The target is a eukaryotic cyclin-dependent kinases regulatory subunit.

Target sequence: MPSQQIQYSEKYYDDTYEYRHVILPPDIAKLLPKNRLLSEAEWRGLGVQQSRGWVHYAIHRPEPNILLFRRPKQTDTQQTQNNIVSKQQQSQEQRPVDVLP

Starting nanobody, numbered sequentially along the chain: QVQLVESGGGSVQAGGSLRLSCAASGSIGGIVLMGWFRQAPGKEREGVAALSVDYGIAYYADSVKGRFTVSLDNAKNTVYLQMNSLKPEDTALYYCAALKNTGYDPDEPYNYKYWGQGTQVTVSA

Co-folded model of the target and the binder:
């Protein structure tokens, strides 16, 4: 294989969410934390580039290098705003406060 | 185009230490991740340690945590791997790699990996 690239699936949907999975090269699978979800900074740090709002929501245990993403379904106006904000904020990370003390 | 040049490999006894270096040159703008992969004979290549350039996050395989440390000297565009408490299982050809983001489209972003020629690490019992 001449080079490995990050592969992005087409989007798919249920009533509430849009989904996408991202396939990292298998040789980096050992670099992924076991049994926990990645923060936005963590998956962006591995080279995943996508607009804001995506959440790594589940671990694909048979192939952990496949990252499962979802975000709430959006109107056309909301999607345009998210794309503009993501473009403006790519130079500086912002993370939601979560589980740490 | 990115060129990666590794150095610092060699032979040591179990329990020893080595420090690998990888100097990046060429069109190095847009590199988002630099790190180390290894391949032992008859095995698939696997990630060992990597460092996110923008976020400063280090990633380690479980088999090397606590023994290996990845670091980056931005002024020299050089990534290092400090390998302590080496085991025979660490014997492999070690490759430096850089992931460069060459296209930015929020819906279909695209990345490349660049590879060095590799440096051999041999750990004898």
């Amino acid at each position: 294989m001449p080079s490995q690239q990050i592969q992005y699936s087409e989007k798919y949907y249920d009533d509430t969410y849009e989904y996408r999975h991202v396939i990292l090269p298998p040789d980096i699978a050992k670099l992924l934390p076991k049994n926990r979800l990645l923060s936005e900074a963590e998956w962006r740090g591995l080279g995943v580039q996508q607009s804001r709002g995506w959440v790594h929501y589940a671990i694909h245990r048979p192939e952990p290098n496949i990252l499962l993403f979802r975000r709430p379904k959006q109107t056309d106006t909301q999607q345009t705003q998210n794309n503009i904000v993501s473009k403006q904020q790519q130079s500086q990370e912002q993370r939601p406060v979560d589980v740490l003390p | 185009q990115v060129q990666l040049v590794e150095s610092g490999g060699g032979s040591v006894q179990a329990g020893g230490s080595l420090r690998l270096s990888c100097a990046a040159s060429g069109s190095i703008g847009g590199i988002v991740l630099m790190g180390w992969f290894r391949q032992a004979p008859g095995k698939e290549r696997e990630g060992v340690a990597a460092l996110s350039v923008d976020y400063g996050i280090a990633y380690y395989a479980d088999s090397v945590k606590g023994r290996f440390t990845v670091s980056l000297d931005n002024a020299k565009n050089t990534v290092y791997l400090q390998m302590n408490s080496l085991k025979p299982e660490d014997t492999a050809l070690y490759y430096c790699a850089a992931l460069k983001n060459t296209g930015y489209d929020p819906d279909e972003p695209y990345n490349y990996k660049y590879w060095g020629q590799g440096t051999q690490v041999t750990v004898s019992a």

Every structure and binding outcome here comes from prediction, and none has been measured.

Q: How does the binder fare with Asp107→Glu/Pro109→Glu in CDR3?

A: It ranks far worse than the starting design, the first incumbent. Asp107 grazes the target's Arg20 and Pro109 rests against its Tyr8 and Gln49, but the mutant cannot be placed reliably. Trading a rigid ring for a flexible acid may unsettle the loop, though either replacement could be responsible.

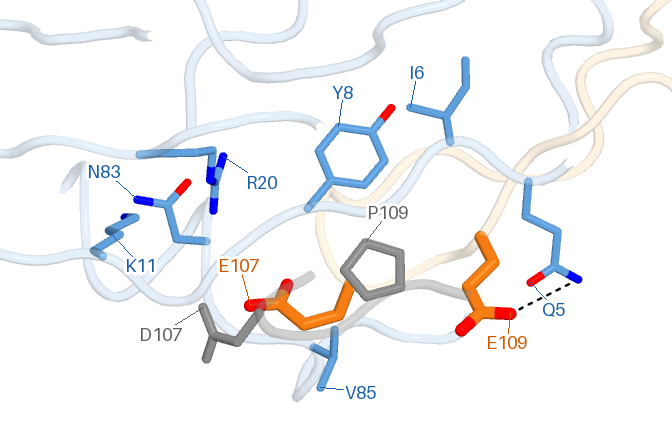
Asp107→Glu/Pro109→Glu near target Tyr8 and Arg20, with old side chains in gray, new ones in orange and target residues in blue. Throughout, dashed lines are the polar contacts of just the one model drawn; the description keeps to bonds found in a majority of the models.

Q: What about Pro109→Leu/Lys113→Gln, also in CDR3?

A: The result is a large predicted loss. Leucine stays nonpolar but lacks the ring that meets target Tyr8 and Gln49, while neutral glutamine cannot keep Lys113's salt bridge to target Asp27. With no dependable complex to inspect, their effects cannot be separated.

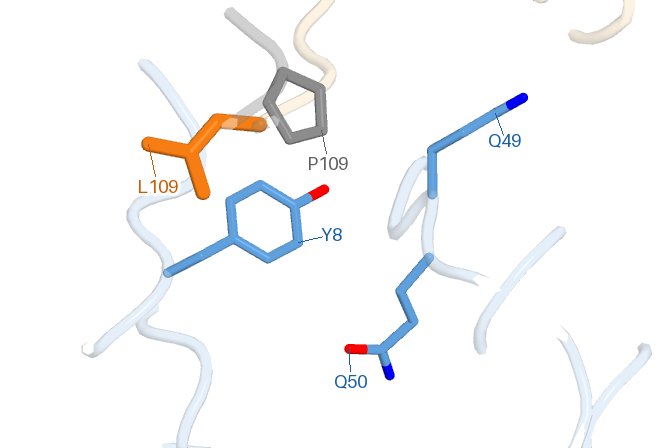
Pro109→Leu beside target Tyr8, Gln49 and Gln50.

Q: What follows from Ser52→Gly/Tyr104→Phe, in CDR2 and CDR3 respectively?

A: This mutant ranks far worse. In the incumbent, Ser52 lies against target Gly45 and Tyr104 against target Gln49. Each replacement removes a hydroxyl, and glycine also frees the backbone. The binding mode becomes uncertain, and neither change can be singled out.

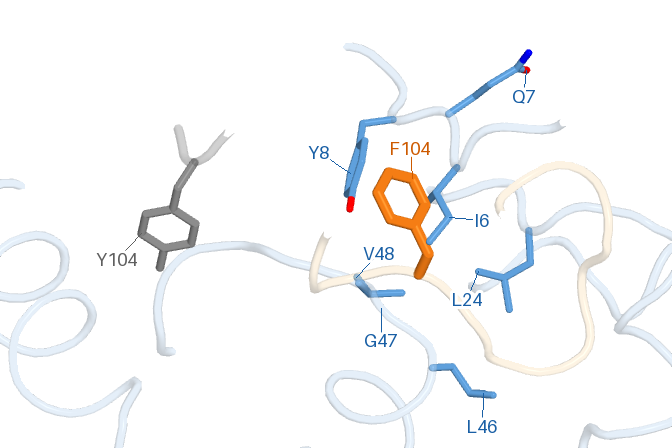
Tyr104→Phe, overlaid on the earlier pose, with target Tyr8, Leu46 and Gly47.

Q: How does Asn101→Leu in CDR3 compare?

A: It falls far below the incumbent. Asn101 contacts the target's Gln49, and the leucine version finds no convincing placement. Leucine is similar in size but has no side-chain hydrogen bonding, so the loop, in its present sequence, may depend on the amide.

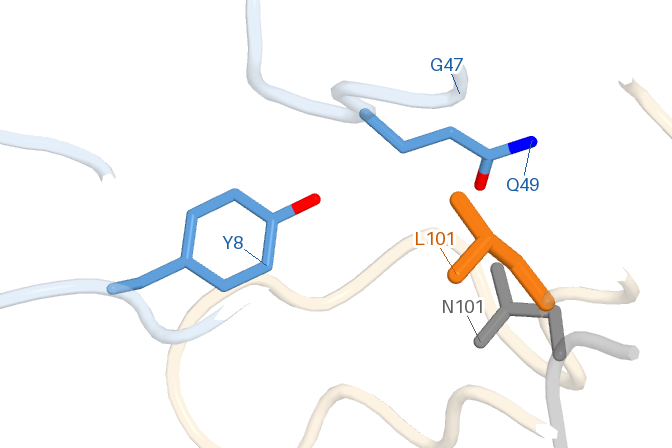
Asn101→Leu with target Tyr8, Gly47 and Gln49.

Q: What happens with Tyr55→Lys in CDR2?

A: A large loss is predicted. Tyr55 covers Ala41, Arg44 and Gly45 on a target helix, and with lysine the pose is unresolved. A thin, positive chain is probably a poor substitute for a flat ring here, especially beside an arginine.

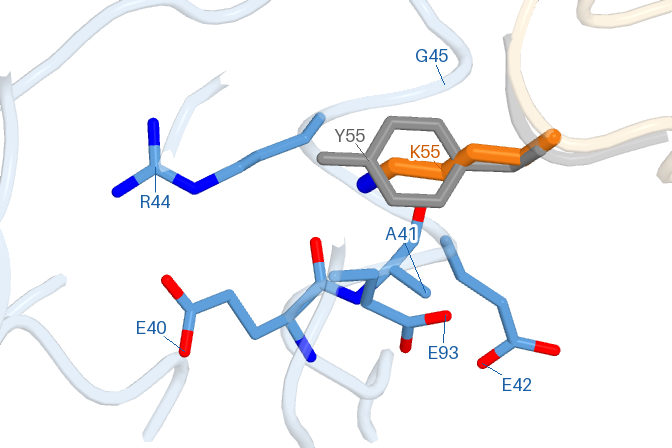
Tyr55→Lys, overlaid on the earlier pose, by target Ala41, Arg44 and Gly45.

Q: And Tyr59→Trp, at the end of CDR2?

A: The mutant ranks far worse. Tyr59 nestles against target Leu31 and Leu46 and hydrogen-bonds to the backbone of Glu42. Tryptophan gives no trustworthy pose, perhaps because it is bulkier and lacks the hydroxyl.

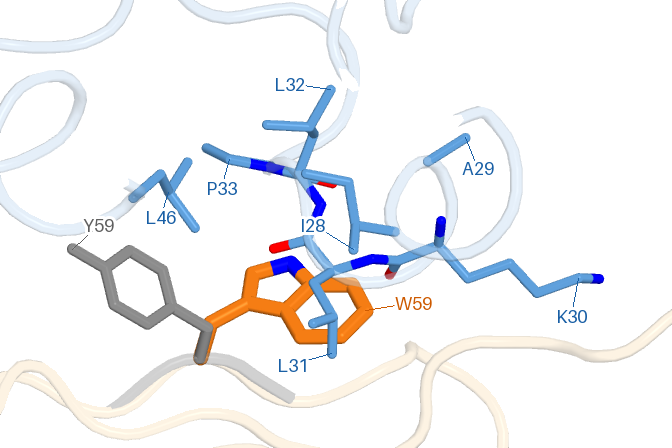
Tyr59→Trp, overlaid on the earlier pose, near target Leu31 and Leu46.

Q: Where does Asn101→Glu in CDR3 land?

A: It lands far behind the incumbent. Glutamate brings extra length and a negative charge to the contact with target Gln49, and the docking becomes unreliable. As neutral leucine also loses in this background, the missing amide is a likelier common cause than charge.

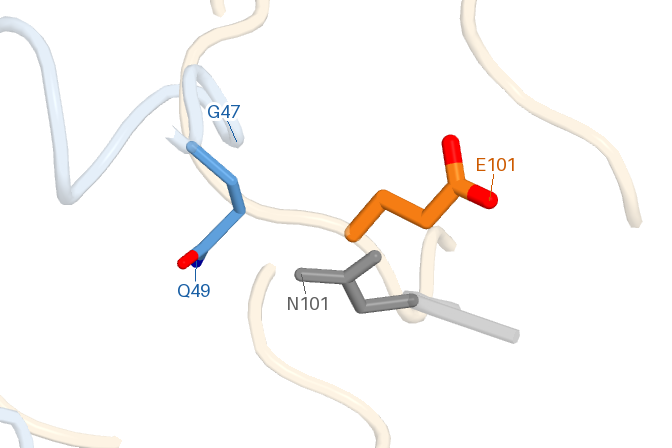
Asn101→Glu, overlaid on the earlier pose, with target Gly47 and Gln49.

Q: What does Leu99→Ile do at the base of CDR3?

A: It ranks worse. Leu99 lightly brushes target Ile6, Leu46 and Gly47, whereas isoleucine brushes Ile28 and Leu46. Elsewhere, the binder's Asp62 loses its packing against target Lys34. Branching nearer the backbone may shift how the binder sits.

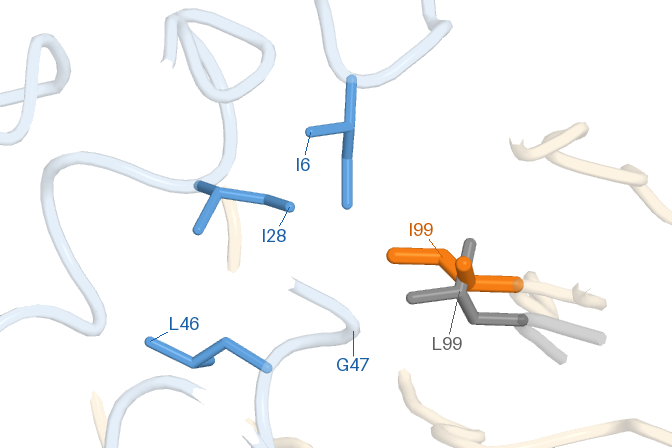
Leu99→Ile among target Ile6, Ile28, Leu46 and Gly47.

Q: How about Leu99→Ser at the same position?

A: This is a large predicted loss. Small, polar serine replaces the leucine near target Ile6 and Leu46, and no credible complex emerges. Together with the isoleucine result, this suggests that both nonpolar bulk and shape matter, despite the light contact.

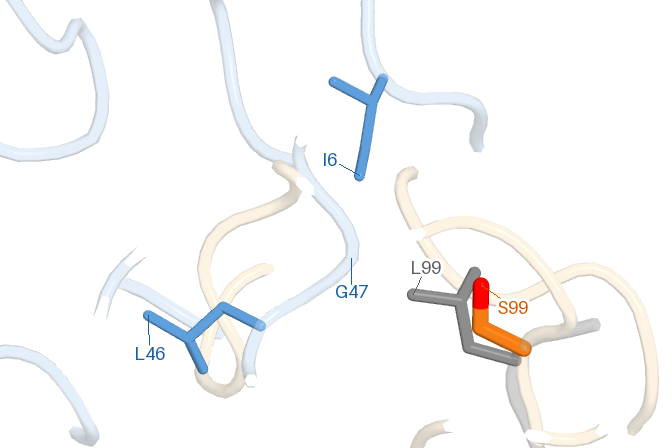
Leu99→Ser, overlaid on the earlier pose, with target Ile6, Leu46 and Gly47.

Q: What is the effect of Tyr55→Asn in CDR2?

A: The ranking is far worse. The ring over target Ala41, Arg44 and Gly45 gives way to a short amide, leaving the pose in doubt. Since charged and neutral substitutes both lose, the broad aromatic face seems to be what counts.

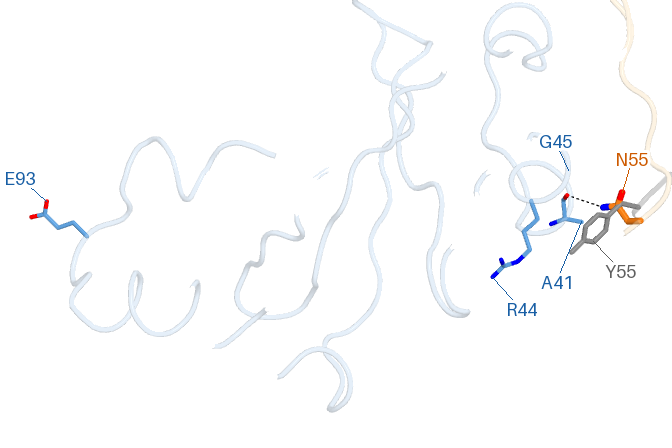
Tyr55→Asn facing target Ala41, Arg44 and Gly45.

Q: How does Asp107→Gly in CDR3 turn out?

A: The prediction is a large loss, without a settled pose. Asp107 only skims target Arg20, so direct contact explains little. The aspartate may help shape the loop or supply longer-range attraction, and glycine would give up both.

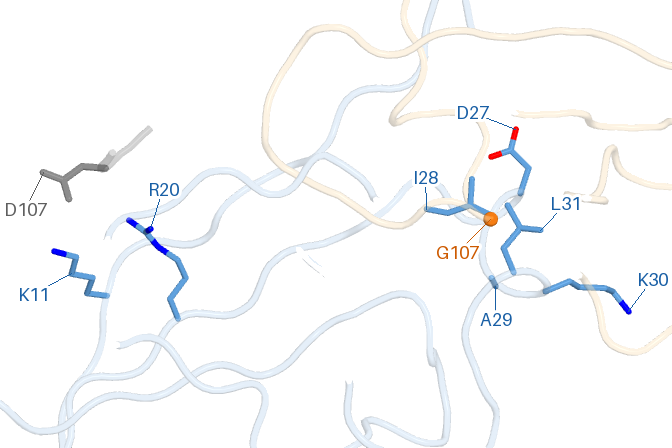
Asp107→Gly, overlaid on the earlier pose, with target residues including Lys11, Arg20 and Asp27.

Q: What comes of Lys113→Tyr, late in CDR3?

A: It ranks better and becomes the incumbent. Lysine's salt bridge to target Asp27 is gone. Instead, Tyr113 leans on target Gln4 and Pro25 and makes a backbone-to-backbone hydrogen bond with Gln4, while binder Asp62 loses its packing against Lys34. Aromatic rings pair well with proline, and the new contacts apparently outweigh an exposed ion pair.

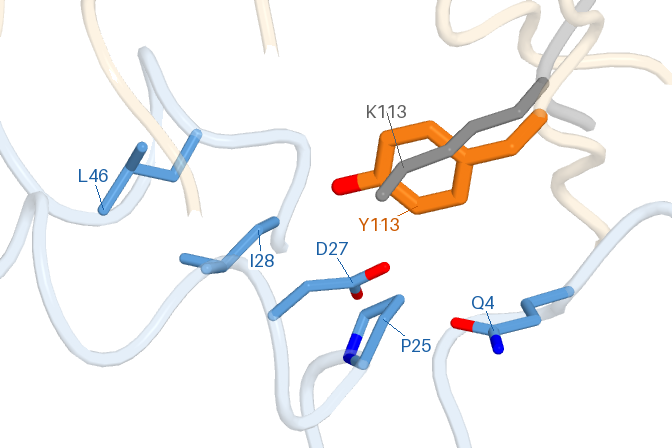
Lys113→Tyr with target Gln4, Pro25 and Asp27.

Q: With Tyr113 in place, what does Pro106→Arg in CDR3 do?

A: The ranking is essentially unchanged, and the incumbent stays. Pro106 just reaches target Gln49 and Gln50, while arginine holds no lasting contact, and binder Tyr59 slips off target Gly45. Position 106 appears to contribute little to the interface.

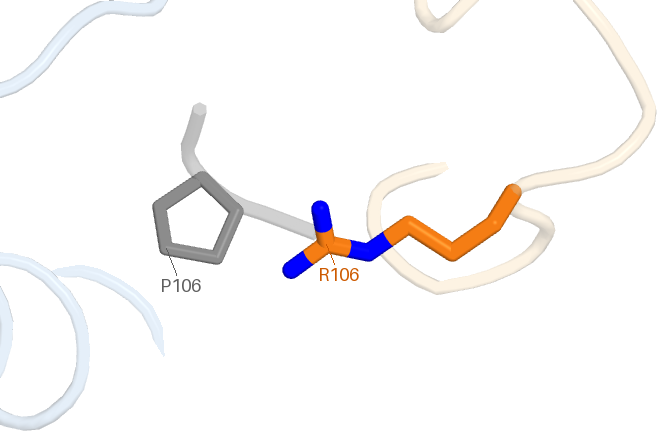
Pro106→Arg, with the old binder overlaid on the new pose and no target residue near enough to draw.

Q: How does Leu33→Phe in CDR1 fare?

A: It ranks far worse. Leu33 meets the target's Leu46 in a nonpolar contact, but the phenylalanine mutant has no well-defined placement. The chemistry is still hydrophobic, so the larger, stiffer ring may simply not fit.

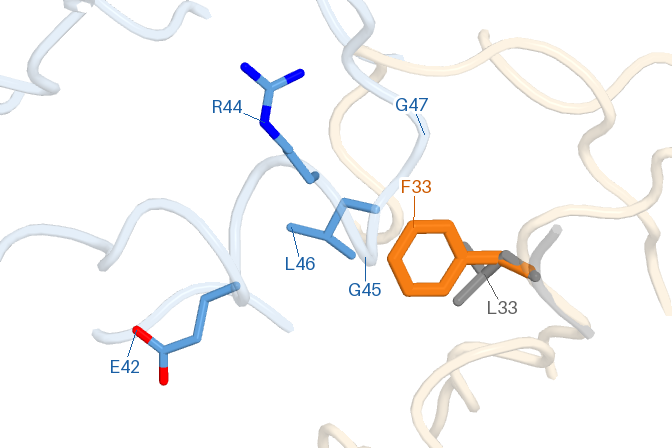
Leu33→Phe, overlaid on the earlier pose, near target Gly45, Leu46 and Gly47.

Q: What about Tyr112→Arg in CDR3?

A: This is a predicted gain, and it is carried forward. Tyr112 makes only glancing contact with target Gln4 and Gln5, and arginine makes no persistent contact at all. The neighboring Asn111, however, now presses against target Gln5 and hydrogen-bonds to the backbone of Ile6. The benefit looks indirect, perhaps letting the loop settle nearer the target's N-terminal segment.

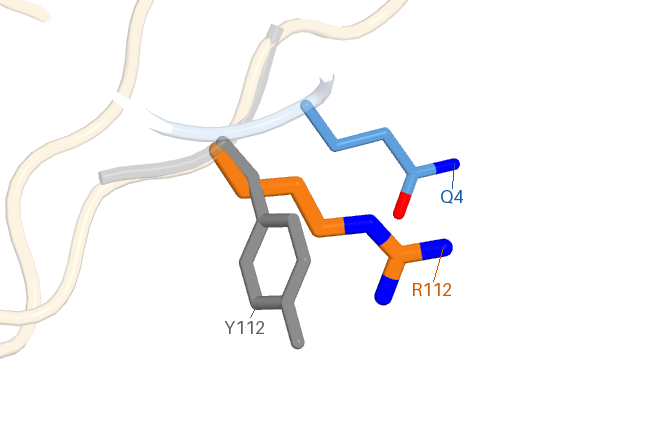
Tyr112→Arg with target Gln4.

Q: What does Asn101→Leu/Tyr104→Gly do to a CDR3 carrying Arg112 and Tyr113?

A: The mutant ranks better and takes over as incumbent. Leu101 keeps the contact with target Gln49 but gives up the hydrogen bond Asn101 makes to it. Tyr104 has by now no stable target contact, and neither does glycine. Further along, Asp107 gains contact with target Gln50 and a hydrogen bond to the Ser51 backbone, and Glu108 replaces Pro109 against target Tyr8.

Glycine's flexibility may let the loop rearrange. Asn101→Leu alone is a large predicted loss in the starting design, so context matters, but the difference could come from Gly104, the replacements at 112 and 113, or their combination.

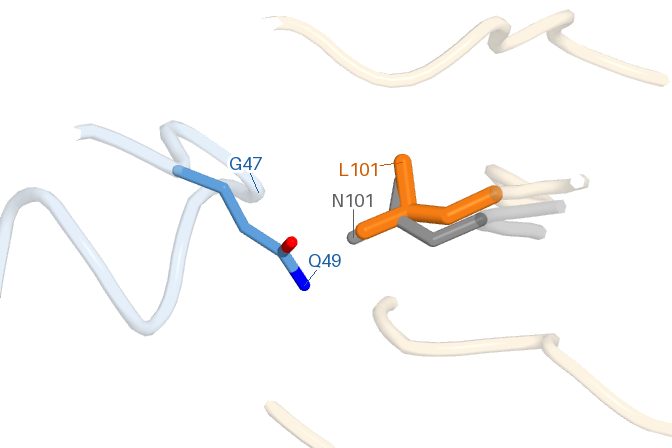
Asn101→Leu beside target Gly47 and Gln49.

The best design overall carries Asn101→Leu/Tyr104→Gly/Tyr112→Arg/Lys113→Tyr. It ranks far better than the start, and its predicted interface is confident.

Final sequence: QVQLVESGGGSVQAGGSLRLSCAASGSIGGIVLMGWFRQAPGKEREGVAALSVDYGIAYYADSVKGRFTVSLDNAKNTVYLQMNSLKPEDTALYYCAALKLTGGDPDEPYNRYYWGQGTQVTVSA

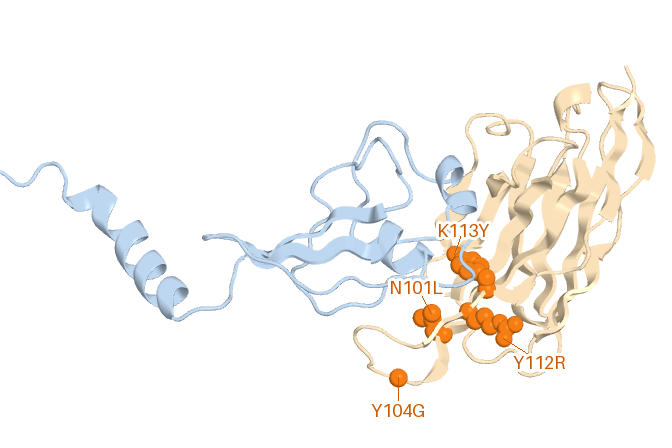
The whole final complex, with the target pale blue, the binder pale orange and side chains that differ from the start as orange spheres.

The predictions favor keeping the binder's cover over the target helix that includes Ala41, Gly45 and Leu46: leucine at 33, tyrosine at 55, and a tyrosine at 59 that hydrogen-bonds to the target backbone. Ser52 and Ile57 complete this patch. Framework contacts persist too, although no mutant tests them. Phe37 meets target Asp27 and Ile28, Gly47 bonds to the Asp27 backbone, and Arg45, Glu46 and Asp62 form salt bridges with target Asp27, Lys30 and Lys34 respectively.

In CDR3, the predictions favor leucine at 99, tyrosine at 113 against target Pro25, and a loop that lets Asp107 and Asn111 reach the backbone of target Ser51 and Ile6. Arg112 seems to help indirectly. Glu108 pairs with target Arg20, while Pro109 and Leu101 lie against Gln49, the leucine being favored only alongside the other retained replacements.

They argue against larger rings at 33 or 59, lysine or asparagine at 55, isoleucine or serine at 99, glutamate at 101 and glycine at 107. Replacing Ser52 or Pro109 also looks risky, though each is tested only in combination.